# Mutating a minibinder against Marinomonas CheW

The target was the chemotaxis protein CheW from Marinomonas.

Target sequence: MSELAPVKENGNALVESKKGEQLQYLTFKLIDETYGINVMQIKEVLRYSEIAPVPGAPAFVLGIVNLRGNVVTVVDTRVRFSLPECTISDDTRIIIIEHDGEQVGLLVDAVQEVFYLYQNEIEQSPSVGNDAALMFIQGVYQKEEELVILLELDKMFERADETLAIEEMS

Starting minibinder: RYYYEQLSLEEKQRFREAYLRFYLRGNYETFDFSDPELVDRAYEQARPWVEAGDIDAVEEFFRRYFEENQ

Backbone model:
């Protein structure tokens, strides 16, 4: 009789099956573009602080930061997406994400908001080609006058090892 | 062992959303969700509101949480 756990306050499974899962994203800016990251992959959002450079690292690796004794690689997200380098400002943030127990920091121009959408509201990106910046895109969502580019974090991580052949050989 | 880790995905999302809403209102206090003991201790203090699904109350909890450590 009392199976409706009060953990579900909006529509039940019937509503979700018609619209898909409700997903929650934190948005951030790179230049004039808005991107979204699933909130469950975000471990921390830091103000920008001086980053220790790593000689010989790929161009999109800004360096490392020490978070409570843990060394975390910080990626310049603009460079990773083949965008012009940015100027650090008071709005600059480092979003710490986690994938398979590994943490990476994403340098972004600003964080904006948390918003909700249902999975079936995600439109497939028409630019699904081999453009390096677009290969990390899960899809897009039109939010009023703003297009939000939703990221697939697994693809963006690419596992610090950029060669997929290593996984095939293991 | 950790009560937070036993929450449903939706409950975990609400807790994280409440913190992020607090953060985005200009309260740039950091909270390390990768620290299970820290998260569980904070969750236990916010538990009544999390269980009630009252995201505004959980956001207010974070405001008080960081003010008490000024």
């Amino acid at each position: 009789m009392s199976e409706l756990a009060p953990v579900k306050e909006n529509g039940n499974a019937l509503v979700e099956s018609k619209k898909g899962e409700q997903l929650q994203y934190l948005t951030f800016k790179l230049i004039d573009e808005t991107y979204g990251i699933n909130v469950m992959q975000i471990k921390e959002v830091l103000r920008y602080s001086e980053i220790a450079p790593v000689p010989g690292a790929p161009a999109f690796v800004l360096g490392i930061v020490n978070l409570r004794g843990n060394v975390v690689t910080v990626v310049d997200t603009r460079v990773r997406f083949s965008l012009p380098e940015c100027t650090i400002s008071d709005d600059t943030r480092i979003i710490i994400i986690e994938h398979d127990g590994e943490q990476v920091g994403l340098l972004v121009d600003a964080v904006q908001e948390v918003f909700y959408l249902y999975q079936n509201e995600i439109e497939q990106s028409p630019s699904v080609g081999n453009d390096a910046a677009l290969m990390f895109i899960q899809g897009v969502y039109q939010k009023e006058e703003e297009l939000v580019i939703l990221l697939e974090l697994d693809k963006m991580f690419e596992r610090a090892d950029e060669t997929l052949a290593i996984e095939e050989m293991s | 062992r950790y009560y937070y880790e036993q929450l449903s995905l939706e409950e975990k999302q609400r807790f994280r959303e409440a913190y992020l809403r607090f953060y985005l209102r200009g309260n740039y206090e950091t909270f390390d969700f990768s620290d299970p003991e820290l998260v569980d201790r904070a969750y236990e203090q916010a538990r009544p509101w999390v269980e009630a699904g009252d995201i505004d109350a959980v956001e207010e909890f974070f405001r008080r949480y960081f003010e008490e450590n000024q």

Every structure and outcome below came from computational prediction, and nothing was measured.

## The first helix and the loop after it

The first variant combined K12Q+E17K+E29G+D32G. On the binder's first helix, K12 lay against target M40, while E17 touched target V114 and hydrogen-bonded to Y116. In the following loop, E29 had no steady partner, and D32 formed a salt bridge with target R68 close to target E44. The modelled interface deteriorated sharply, and no reliable pose emerged. The charge reversal or the flexibility of two new glycines could have been responsible, but their effects could not be separated.

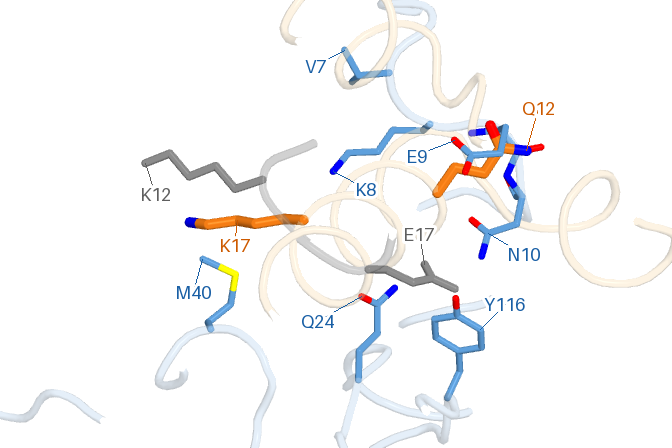
E17K and K12Q laid onto the earlier pose near target Q24, M40 and Y116, with old side chains gray, new ones orange and target residues blue. Each close-up shows one of several predicted models, with close polar atoms joined by dashes; some don't hold up in repeat predictions, and the text doesn't count them.

F31W enlarged a binder loop residue that only grazed target K43 and E44. Predicted binding was far weaker, with no dependable placement of the binder. Such light contacts did not explain the loss, though tryptophan may have distorted the loop.

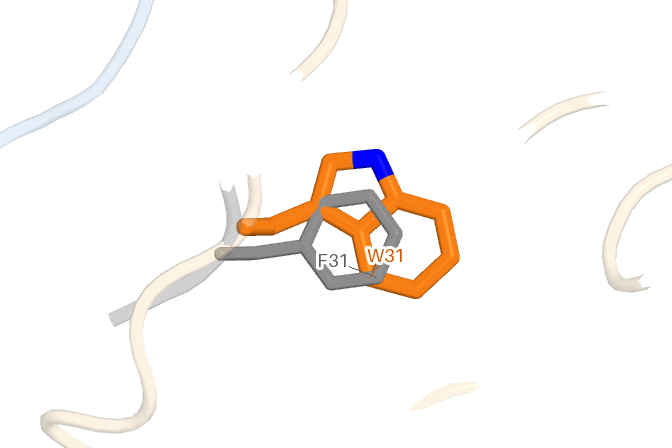
Close-up of the binder mutation F31W.

Y28N replaced a loop tyrosine that rested against target R47 and R93. Predicted affinity rose, and this became the working design. N28 still touched R47 and now hydrogen-bonded to R93. Elsewhere, binder R16 gained a hydrogen bond to the target V39 backbone and binder T30 gained one to target E44, while binder E17 lost contact with target V114. A small hydrogen-bond acceptor probably suited the two arginines better than a bulky ring.

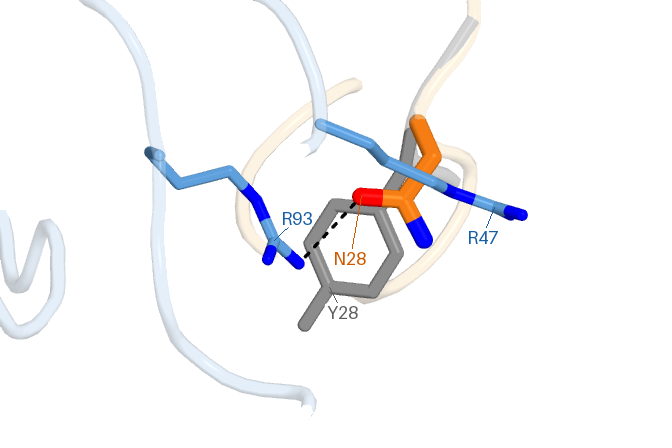
Y28N beside target R47 and R93.

## The helix face along target V39 to V45

K12S shortened the binder lysine lying on target M40. The mutation was predicted to be deleterious. Serine still touched M40 and binder E17 regained target V114, but binder R16 lost its bond to the target V39 backbone. Lysine's long aliphatic stem may have covered the methionine better.

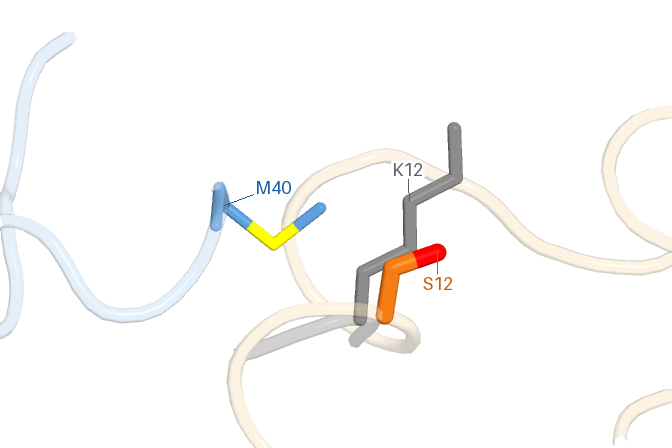
K12S beside target M40.

K12Q+R16A+Y23F+N28Y restored the loop tyrosine and changed three helix residues. Binder K12 and R16 had both touched target M40, with R16 also hydrogen-bonding to the backbone of target V39 and I42. Binder Y23 had bonded to the target V45 backbone and R93, and N28 had engaged target R47 and R93. Predicted affinity fell steeply, and the binder had no convincing pose. Removing so many hydrogen-bonding groups was a plausible cause, though no single mutation could be blamed.

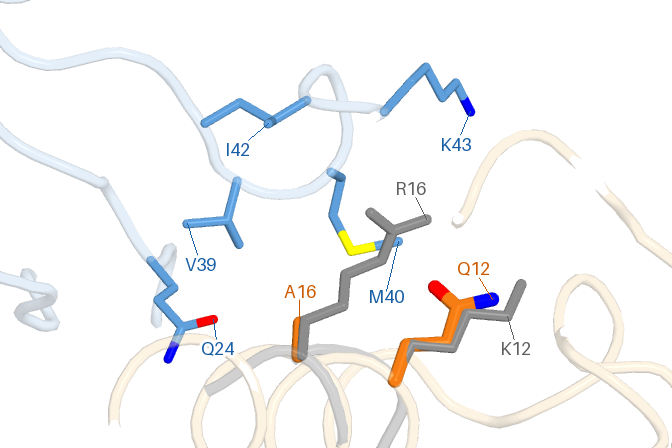
R16A and K12Q laid onto the earlier pose, with target V39, M40, I42 and K43.

Y23I changed only the tyrosine that lay on target V45 and bonded to its backbone and to target R93. This was predicted to be strongly deleterious, leaving no trustworthy pose. Isoleucine lacks both the ring and the hydroxyl, so it probably could neither fill the space nor satisfy those polar partners.

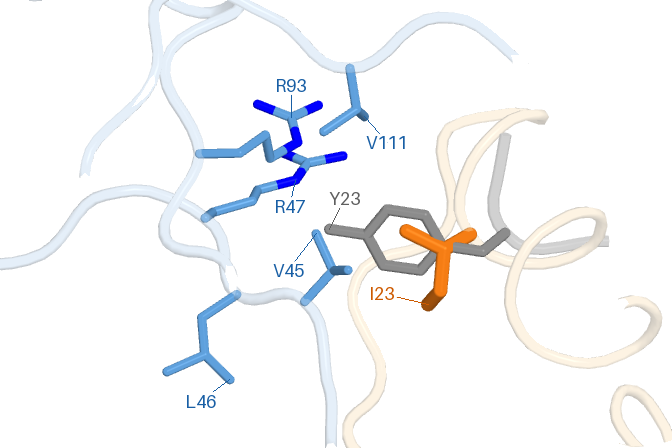
Y23I among target V45, L46, R47, R93 and V111.

## The loop and the helix flank

D32N removed the charge from the binder aspartate that paired with target R68 but also sat near acidic target E44. The modelled interface improved, and D32N joined Y28N in the working design. N32 touched both E44 and R68, while binder L9 lost a contact with target E21. Relief from repulsion by E44 apparently outweighed the lost salt bridge, a reminder to judge a charge pair together with its neighbours.

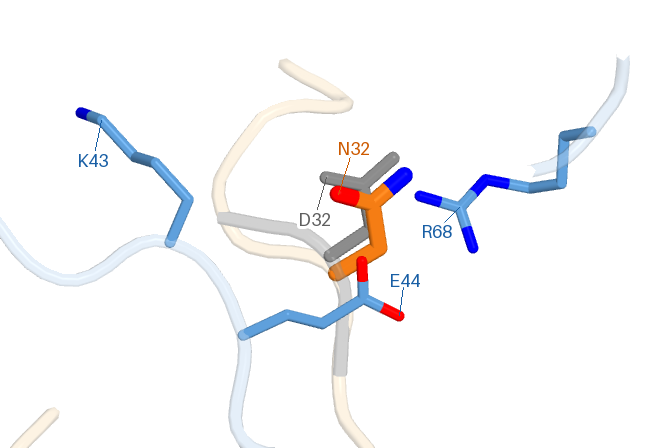
D32N with target K43, E44 and R68.

R21W put a large aromatic group at a helix position with no consistent target contact. Predicted binding was weaker. W21 did reach target E113 and V114, but binder R16 lost its packing against target V39. The ring may have nudged the helix, or the arginine's charge may have been useful near E113.

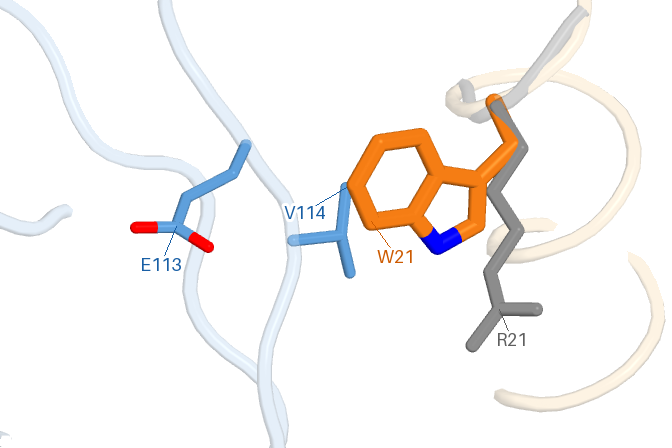
R21W beside target E113 and V114.

In L7A+F22Y+N28D+T30S, the first two mutations affected binder residues without steady target partners. N28 had touched target R47 and bonded to R93, while T30 had bonded to target E44 and touched L46. The combination was predicted to be beneficial, and all four mutations entered the working design.

D28 formed a salt bridge with R47 in place of the R93 bond. S30 kept the E44 bond and packed there instead of on L46. Binder N32 gained a hydrogen bond to target R68, while the side chains of binder Q13 and E17 lost bonds to target Q24. Placing an acid beside two arginines was an appealing explanation, but no variant isolated it.

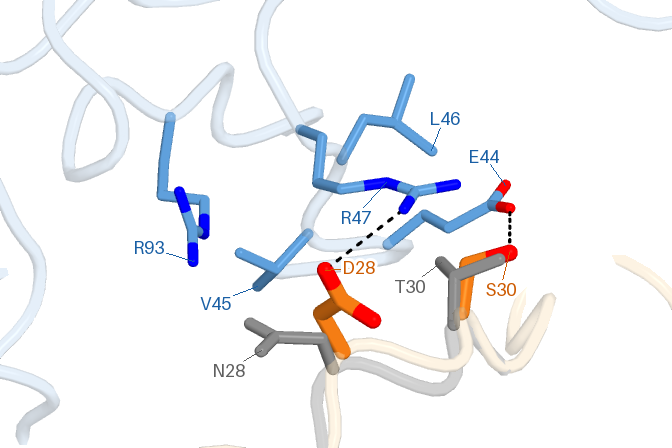
T30S and N28D with target E44, V45, L46, R47 and R93.

F33Q replaced a loop phenylalanine that lay against target K43 and shared a main-chain hydrogen bond with it. Predicted affinity dropped a long way. Q33 still touched K43, but bonded to its backbone through the side chain instead. On the helix, Q13 gained target M40 but lost target Y116 and a bond to target Q24, and R16 lost its bond to target V39. The ring probably helped hold the loop in position for main-chain pairing, with consequences reaching the helix.

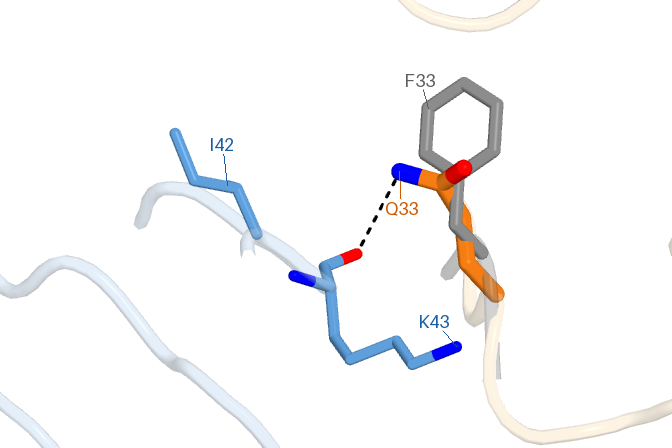
F33Q beside target I42 and K43.

## Along the helix and into the loop

R14I+R16E+E17V+L24K altered much of the helix face. Binder R14 had only brushed target Y116, whereas R16 bonded to the backbone of target V39 and I42, E17 engaged target V114 and Y116, and L24 lay across target V111, Q112 and E113. The modelled interface deteriorated severely, with no credible pose. Glutamate cannot donate arginine's hydrogen bonds, valine cannot bond to the Y116 hydroxyl, and lysine brings charge to a packing position. Any of these might have contributed.

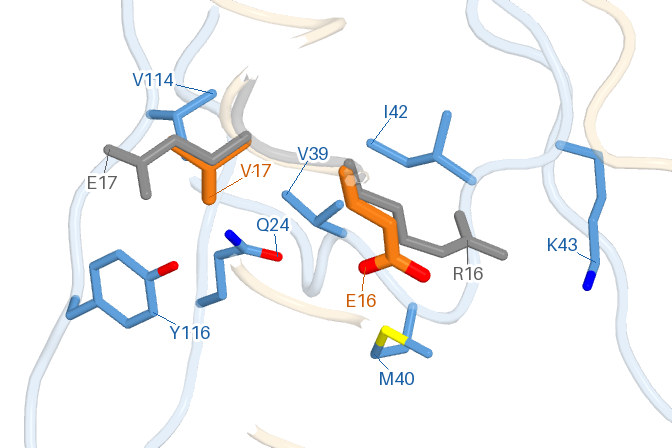
R16E and E17V laid onto the earlier pose, with target V39, M40, I42, V114 and Y116.

E10F changed a helix glutamate that scarcely reached target Q22. Predicted affinity fell. F10 made no closer contact, while binder Q13 traded target Y116 for M40 and binder E17 regained a bond to target Q24. The ring probably remained exposed, with little packing to compensate.

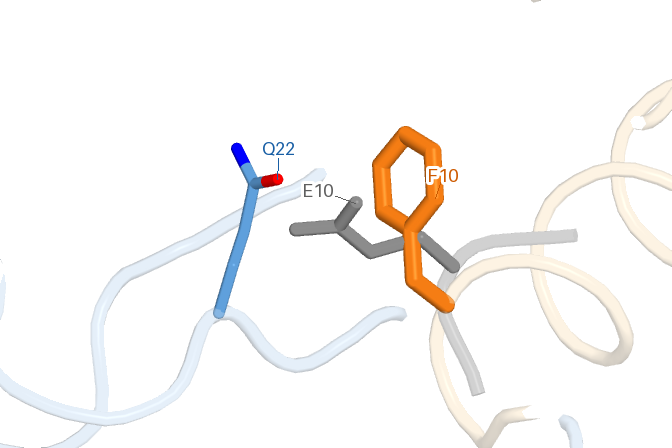
E10F near target Q22.

E10D+R14K+Y23F+N32D made four chemically modest swaps. Binder E10 and R14 had been at the fringe, near target Q22 and Y116 respectively. Y23 had touched target V45 and bonded to R93, and N32 had bonded to target R68. The set was predicted to be deleterious. D10 had no steady contact and K14 stayed marginal. F23 lay against target V45, L46 and R93 without a hydrogen bond, while D32 recovered both the R68 salt bridge and the like-charge approach to target E44. Binder S34 also lost a bond to target E98. The earlier D32N result implicated the restored charge, although the missing hydroxyl may also have mattered.

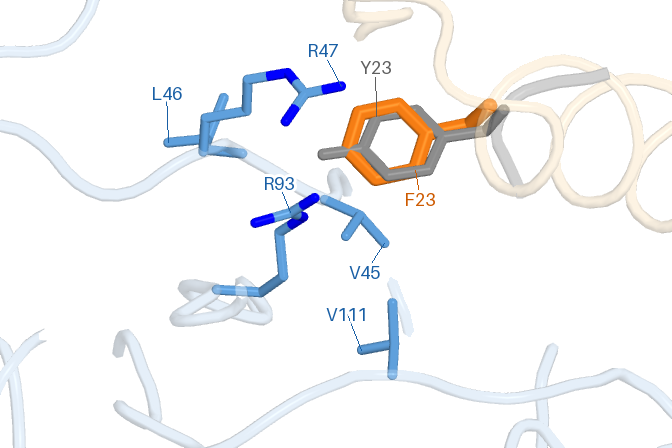
Y23F among target V45, L46, R47, R93 and V111.

N32Y placed a ring where the binder's asparagine had touched and hydrogen-bonded to target R68. Predicted binding was much weaker. Y32 lay against target E44 and R68 but made no hydrogen bond. Being uncharged was evidently not enough here, and the position seemed to need a compact polar group as well.

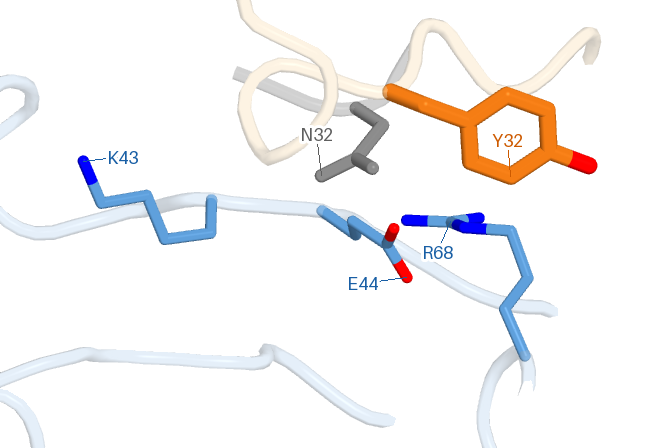
N32Y with target K43, E44 and R68.

## Nonpolar side chains of the helix and loop

L24F enlarged the binder leucine lying across target V111, Q112 and E113. The modelled interface deteriorated. F24 kept those partners and added target L26, so the contacts alone did not explain the result. A rigid, flat ring may have fitted this surface less comfortably than leucine.

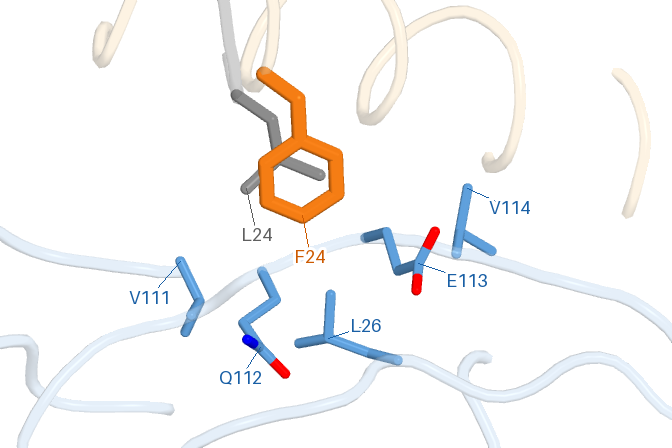
L24F with target L26, V111, Q112, E113 and V114.

F31H put a smaller, more polar ring at the loop position that lightly touched target K43 and E44. Predicted affinity fell sharply. H31 grazed only E44. Binder E17 and F33 gained bonds to target Q24 and E44 respectively, but binder Q13 lost target Y116 and its bond to Q24, and binder R16 lost its bond to target V39. Together with F31W, this suggested that phenylalanine supported the binder's own shape, setting the loop relative to the helix.

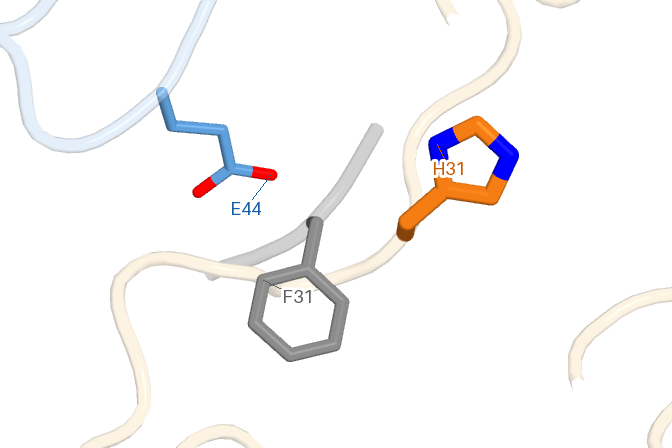
F31H near target E44, with the old binder laid onto the new pose.

L20E introduced an acid where the binder's leucine sat against target V39 and V114. The mutation was predicted to be highly deleterious, and no reliable complex was obtained. Burying a carboxylate between two valines would probably strip away its water without supplying a polar partner.

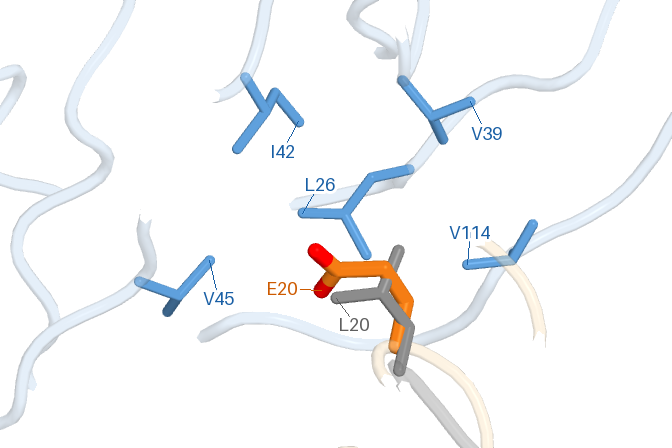
L20E among target L26, V39, I42, V45 and V114.

## The whole interface

The best design carried L7A+F22Y+Y28D+T30S+D32N relative to the start. Its interface was modelled with confidence, and its predicted binding was far stronger than the starting design's.

Final sequence: RYYYEQASLEEKQRFREAYLRYYLRGNDESFNFSDPELVDRAYEQARPWVEAGDIDAVEEFFRRYFEENQ

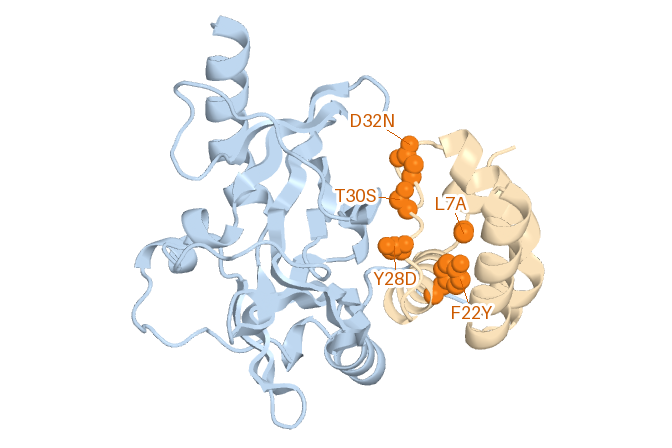
The final complex, with the target pale blue, the binder pale orange and side chains that differ from the start shown as orange spheres.

On the binder's helix, the predictions favored leucine at position 20 against target V39 and V114, and at position 24 against target V111 to E113. They favored tyrosine at 23 to meet target V45 and R93, and lysine over serine at 12, against target M40. Binder R16 bonded to the target V39 and I42 backbone, and binder Q13 and E17 engaged the region around target Q24 and Y116, although none of these three was mutated alone.

In the binder's loop, the predictions favored small polar side chains matched to the local charges: aspartate or asparagine at 28 by target R47 and R93, a hydroxyl at 30 for target E44, and neutral asparagine at 32 between target E44 and R68. Phenylalanine was preferred at both 31 and 33, probably to support the main-chain pairing with target K43.

The predictions argued against an acid at binder positions 20 and 32, against new aromatic bulk at 10, 21, 24 and 32, and against assuming that a residue such as F31 was free to change because it hardly touched the target.